Student: The target is a DUF721 domain-containing protein from the Parcubacteria group: MLRSLTPDLNRLIRRLNLFEKIEERRVLKKTEAVLAELAGADRISSLKVRPLSCKKGVLLIWCEDSSTAHYLKSNEGRIKNAARVERVRYIS

The starting binder is an antibody Fv: VH: EVQLVESGGGLIQPGGSLRLSCVVSGFTVSRYYMSWIRQAPGKGLEWVSVIRSDGRTDYADSVKGRFTISRDSSQNTLYLQMNSLRAEDTAVYYCAREFFNKMAWGQGTLVTVSS VL: DIQMTQSPSPLSASVGDRVTITCQASQDIIFYLNWYQQKPGKAPKLLIHDADTLEAGVPSRFSGSGSGTDFTFTISSLQPEDIATYYCQQVLSVPLTFGGGTKVEIK

Where do they meet?

Tutor: The structures are modeled, so read every binding outcome as computed rather than measured. Numbering is sequential along each chain. Binder residues are marked heavy or light, and unmarked ones are the target's.

The light chain faces R25, L28 and K29 on a helix and R50 to L52 on a strand. Heavy CDR-H3 reaches nonpolar L35, A36 and A39 and charged E32, K48 and R50. The other heavy loops lie by S45 and the acidic pair E64 and D65.

Student: Does heavy D54→N + heavy N101→V + light S93→G improve binding?

Tutor: Yes, predicted binding improves, and this candidate becomes the baseline. Heavy N54 removes a negative charge from CDR-H2 near E64 and D65, plausibly easing repulsion. Heavy V101 trades hydrogen bonds to E32 and R50 for packing against E32, while the backbone of heavy F100 gains a bond to R50. Heavy R56 loses its salt bridge to E64, and light 93 makes no steady contact either way. No single mutation can take the credit.

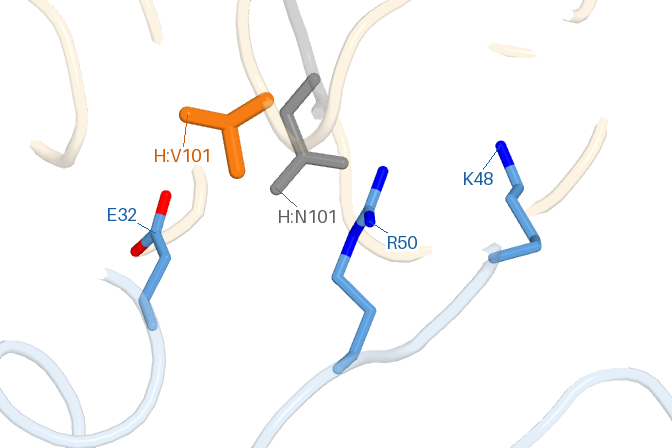
Heavy N101→V beside E32, K48 and R50, with the old side chain gray, the new one orange and target residues blue. Each close-up shows one of several predicted models, with close polar atoms joined by dashes; the discussion ignores those that don't recur across predictions.

Student: Does light F31→L + light Y32→F + light D52→G leave affinity intact?

Tutor: No, predicted affinity drops sharply, so the baseline stays. With no reliable pose, we can only consider what is removed: the light F31 ring against R25, L28 and K29, the light Y32 hydroxyl that bonds to the P51 backbone, and the light D52 charge that pairs with R25 and K29.

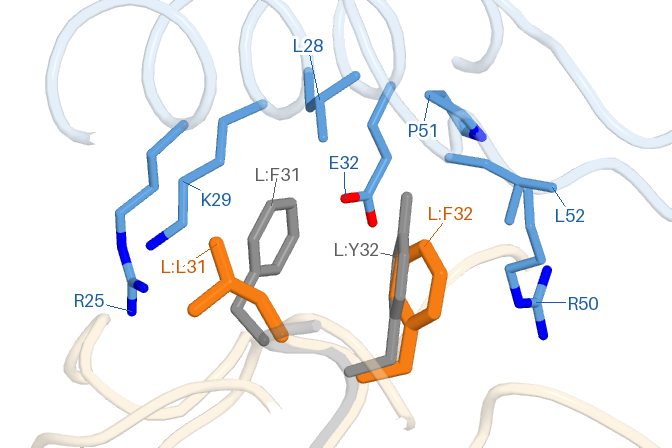
Light Y32→F + light F31→L laid onto the earlier pose, near R25, L28, K29, R50 and P51.

Student: Quick question: does heavy Y32→H + heavy V101→K + light I30→L make it bind better?

Tutor: No, it is predicted to bind far worse. Heavy H32 still meets S45, light L30 still meets L52, and heavy K101 even forms a salt bridge with E32. But heavy F100 loses its L47 contact and its bond to R50. The long lysine may unsettle its neighbor.

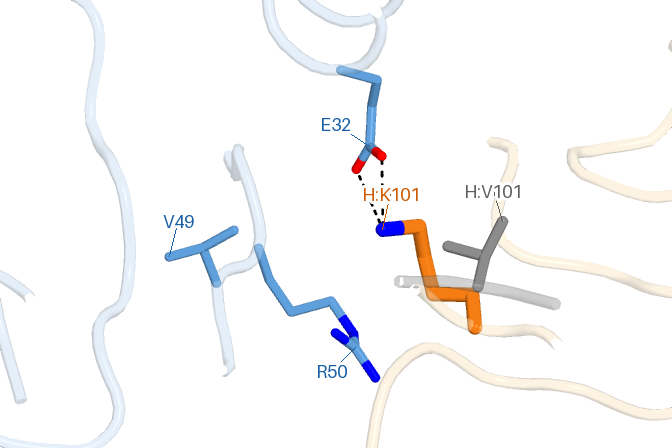
Heavy V101→K with E32, V49 and R50.

Student: Tell me whether heavy V101→N + light L96→I binds better or worse than the baseline.

Tutor: Worse, by prediction. The restored asparagine hydrogen-bonds to E32 where valine rests against it. Light 96 has no steady contact in either form, which suggests that valine suits heavy 101 better, though an indirect effect from light I96 remains possible.

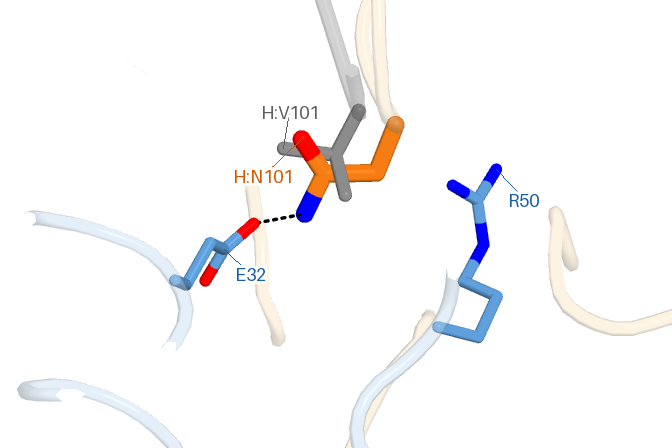
Heavy V101→N with E32 and R50.

Student: How would heavy Y33→R + light I30→V change engagement with the target?

Tutor: It strengthens modeled engagement, and both mutations join the baseline. In CDR-H1, heavy R33 replaces tyrosine's hydrogen bond to E64 with a salt bridge and lies against S46 as well as K48. Light V30 keeps the L52 contact. The pose shifts, bringing heavy R52 against E64, heavy F100 against E32 and the light G93 backbone into a bond with K48. Matching the charge of E64 is a likely contributor.

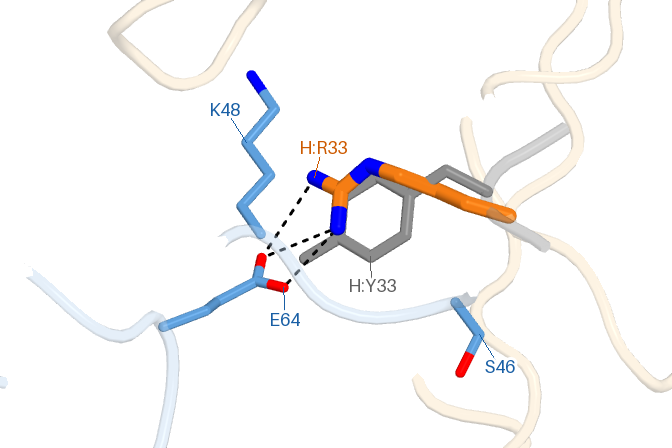
Heavy Y33→R with S46, K48 and E64.

Student: How is the thermodynamic favorability of binding affected by heavy R56→S + light D50→Y + light A51→D?

Tutor: It falls steeply in the prediction. Locally, CDR-L2 looks well served: light Y50 removes an acid near E32 and rests on K29 and E32, while light D51 pairs with R25. Heavy S56 gives up only a faint touch on D65. However, heavy F100 loses its E32 packing and R50 bond, and light G93 its K48 bond, so the gains may come at the expense of the wider fit.

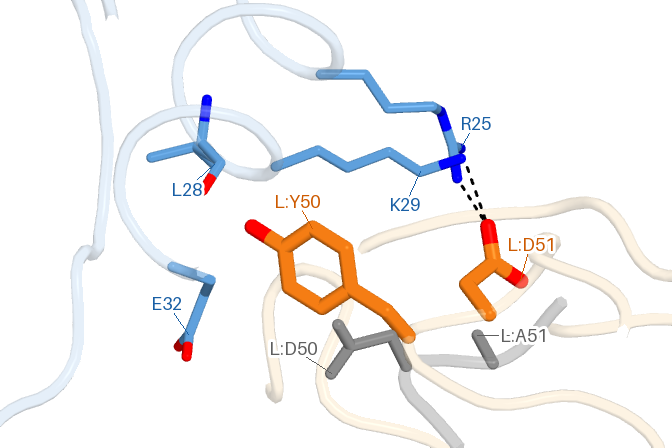
Light D50→Y + light A51→D with R25, L28, K29 and E32.

Student: Does heavy R52→Q + light D52→L + light L96→F improve binding?

Tutor: No, it makes predicted binding much worse. Heavy Q52 loses the salt bridge to E64, and light L52 merely leans on R25 where aspartate pairs with both R25 and K29. Light F96 only grazes R50. Losing charge pairs on both chains probably outweighs a new one between light D50 and K29.

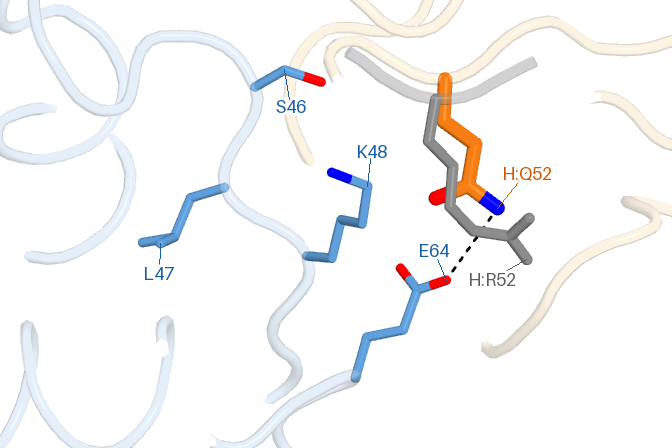
Heavy R52→Q with S46, L47, K48 and E64.

Student: Does affinity hold with heavy R33→H + heavy F100→W + light V30→W?

Tutor: No, computed affinity drops a long way. Heavy H33 keeps K48 but loses S46 and the E64 salt bridge. Both tryptophans keep their packing partners, and light W30 adds a bond to the L52 backbone, but heavy W100 lacks the bond to R50. Their bulk may displace neighbors, since heavy F99 leaves A39 and light F31 leaves K29.

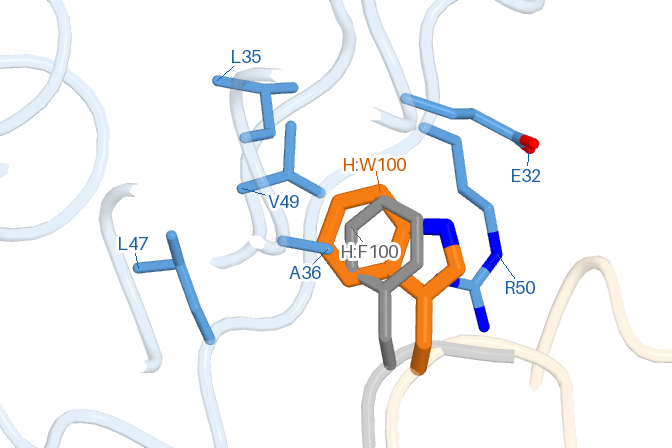
Heavy F100→W with E32, L35, A36, V49 and R50.

Student: Quickly, does heavy R56→S + heavy E98→I make it bind better?

Tutor: No, it is expected to bind far worse. Heavy 56 only brushes the target before and after. Heavy E98 also makes little contact, but it sits near K48 and R50, and with isoleucine there, heavy R33 ends up close to R50 and off S46. The acid may be balancing a crowd of positive charges.

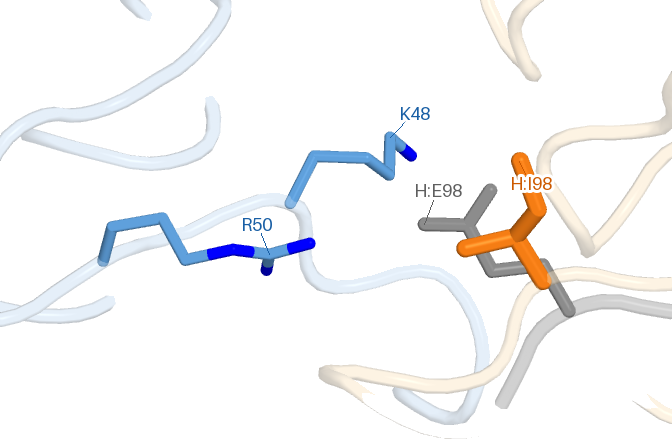
Heavy E98→I with K48 and R50.

Student: Is heavy R31→Q + heavy Y32→R + light Y32→K better or worse than the baseline?

Tutor: Far worse in the prediction, with no trustworthy pose. Heavy R31 loses the charge that pairs with D42, and heavy Y32 has little contact to lose. Light K32 replaces a ring lying on R50 and P51 and bonding to the P51 backbone. A positive charge beside R50 is plausibly a poor match.

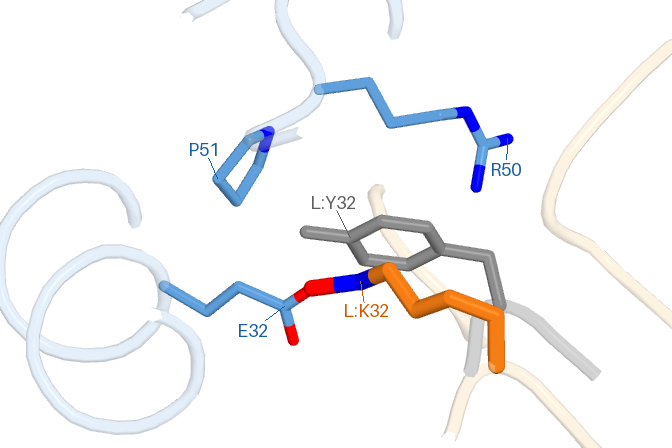
Light Y32→K with E32, R50 and P51.

Student: How would heavy V101→I + light G93→D change engagement?

Tutor: It greatly weakens modeled engagement. Heavy I101, like valine in this pose, only skims E32 and R50. In CDR-L3, light D93 loses the backbone bond to K48 and just reaches W62, while heavy-chain contacts with S45, S46 and E64 disappear. Added bulk may disturb the fit, but the contacts don't show which mutation is responsible.

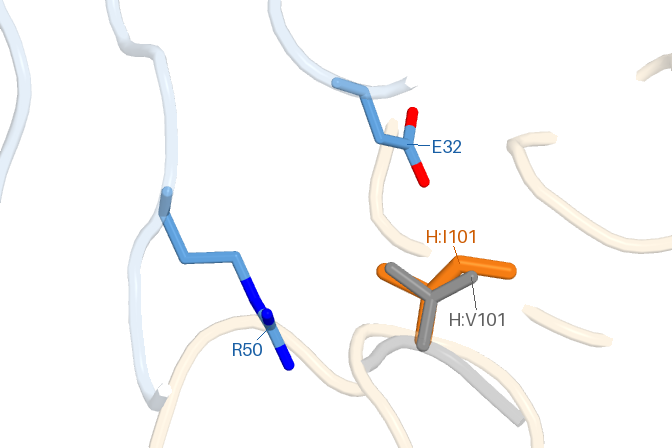
Heavy V101→I with E32 and R50.

Student: What does heavy Y32→P + heavy E98→R do to the favorability of binding?

Tutor: Predicted favorability plunges, and no dependable pose emerges. Both original residues touch the target only lightly. Arginine at heavy 98 would plausibly repel K48 and R50, while proline could distort CDR-H1 next to S45 and S46.

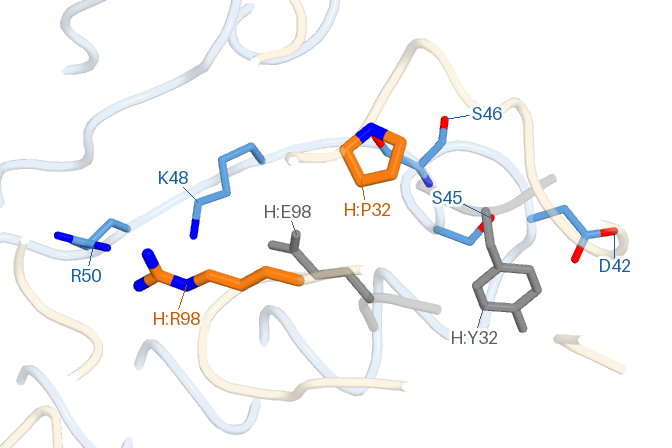
Heavy E98→R + heavy Y32→P with D42, S45, S46, K48 and R50.

Student: Does heavy R31→L + heavy Y32→Q + heavy R56→Y improve binding?

Tutor: No, it is predicted to be roughly neutral, and the baseline stays. Heavy L31 gives up the D42 salt bridge and a backbone bond to S45, heavy Y56 has no steady contact, and light G93 loses its K48 bond. In possible compensation, heavy Q32 bonds to S45 and heavy R52 pairs with D65.

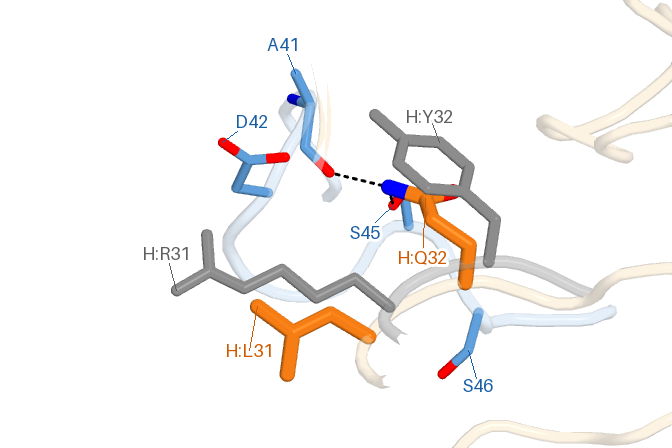
Heavy R31→L + heavy Y32→Q with A41, D42, S45 and S46.

Student: Does heavy R31→H + heavy R33→L + heavy V101→M leave affinity intact?

Tutor: No, predicted affinity drops. The pose shifts, with heavy H31 bonding to R43, heavy L33 against L47 and heavy M101 against R50. Neither heavy 33 nor heavy R52 now forms a salt bridge with E64, which again suggests that this acid matters.

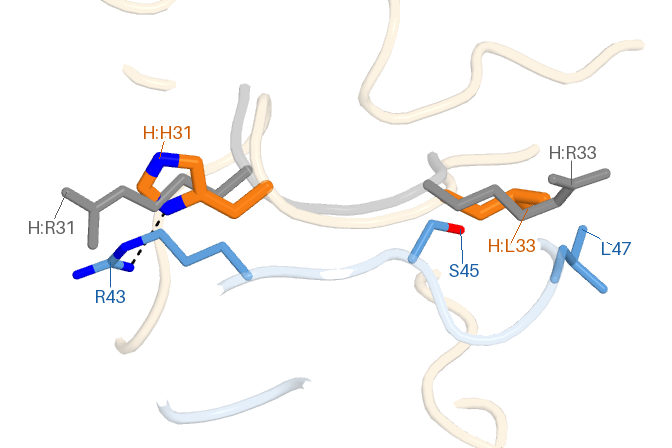
Heavy R33→L + heavy R31→H near R43, S45 and L47, with the old binder laid onto the new pose.

Student: Quick question: does heavy R31→V + light D50→E make it bind better?

Tutor: No, it binds worse in the model. Heavy V31 loses the D42 and S45 bonds. Light E50 moves its backbone bond from R25 to K29 and remains near the like charge of E32. The candidate with heavy L31 loses the same two bonds without net cost, so either the longer acid or a lack of compensation may be responsible.

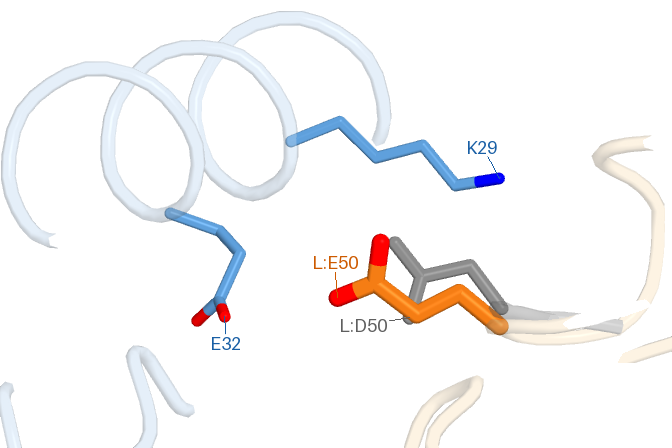
Light D50→E with K29 and E32.

Student: Tell me whether heavy Y32→L + heavy S53→R leaves binding better or worse.

Tutor: Worse, as computed. Heavy L32 settles against S45, while heavy R53 exchanges serine's hydrogen bond to S46 for contact with I44. Heavy R31 loses its S45 bond, heavy R33 its S46 packing and light G93 its K48 bond. Arginine may be too large for this spot in CDR-H2.

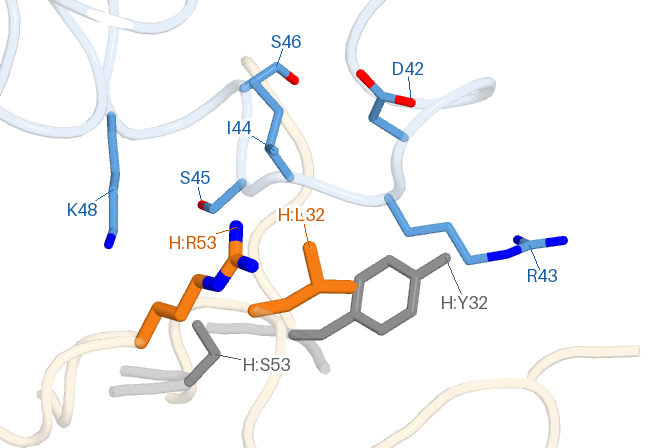
Heavy S53→R + heavy Y32→L with I44, S45, S46 and K48.

Student: How would heavy Y32→W + heavy S53→G + light P95→R change engagement?

Tutor: It strengthens predicted engagement, and all three are kept. Heavy W32 rests on S45, which tyrosine hardly reaches, and heavy G53 bonds to S46 through its backbone. Light 95 has no steady contact before or after, but its neighbor light V94 moves from K48 onto W62 and E64, perhaps because removing proline lets CDR-L3 rearrange. The three contributions can't be separated.

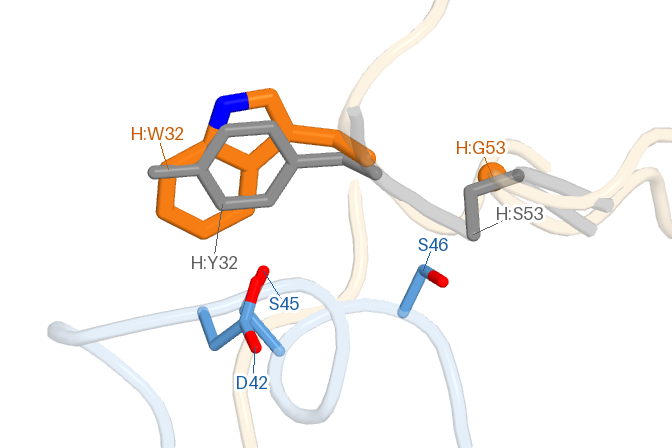
Heavy Y32→W + heavy S53→G with D42, S45 and S46.

Student: Which design is best overall?

Tutor: That candidate, which is predicted to bind far better than the start. It carries heavy Y32→W + heavy Y33→R + heavy S53→G + heavy D54→N + heavy N101→V + light I30→V + light S93→G + light P95→R.

Its sequence is: VH: EVQLVESGGGLIQPGGSLRLSCVVSGFTVSRWRMSWIRQAPGKGLEWVSVIRGNGRTDYADSVKGRFTISRDSSQNTLYLQMNSLRAEDTAVYYCAREFFVKMAWGQGTLVTVSS VL: DIQMTQSPSPLSASVGDRVTITCQASQDIVFYLNWYQQKPGKAPKLLIHDADTLEAGVPSRFSGSGSGTDFTFTISSLQPEDIATYYCQQVLGVRLTFGGGTKVEIK

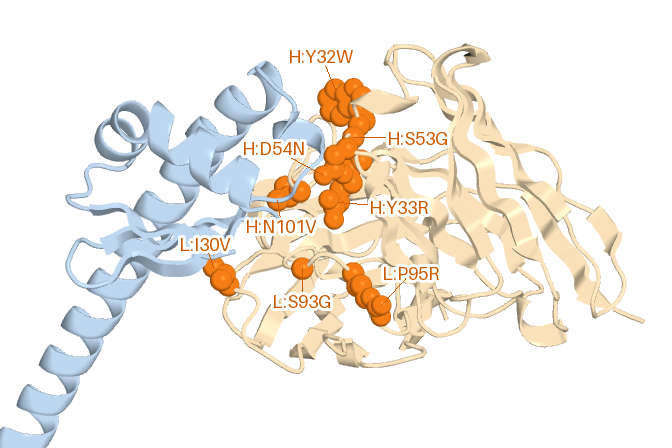
The whole final complex, with the target pale blue, the binder pale orange and side chains that differ from the start as orange spheres.

Student: So what does this target want from a binder?

Tutor: The predictions favor charge matched patch by patch: arginines at heavy 33 and 52 for E64, a neutral heavy 54 nearby, glutamate at heavy 98 for K48 and R50, and aspartate at light 52 for R25 and K29. They also favor keeping three aromatics: heavy F100 on E32, L35, A36 and V49 with its backbone bonded to R50, light F31 along the R25 to K29 helix, and light Y32 on R50 and P51.

Around these, small residues fare best, with valine at heavy 101 and glycine at heavy 53 and light 93, while heavy 32 has room for tryptophan. Because the mutations come in groups, each preference is an inference. The predictions argue against removing the E64 or R25 and K29 charge pairs, neutralizing or reversing heavy E98, enlarging the small positions, and adding a salt bridge at the cost of the surrounding fit.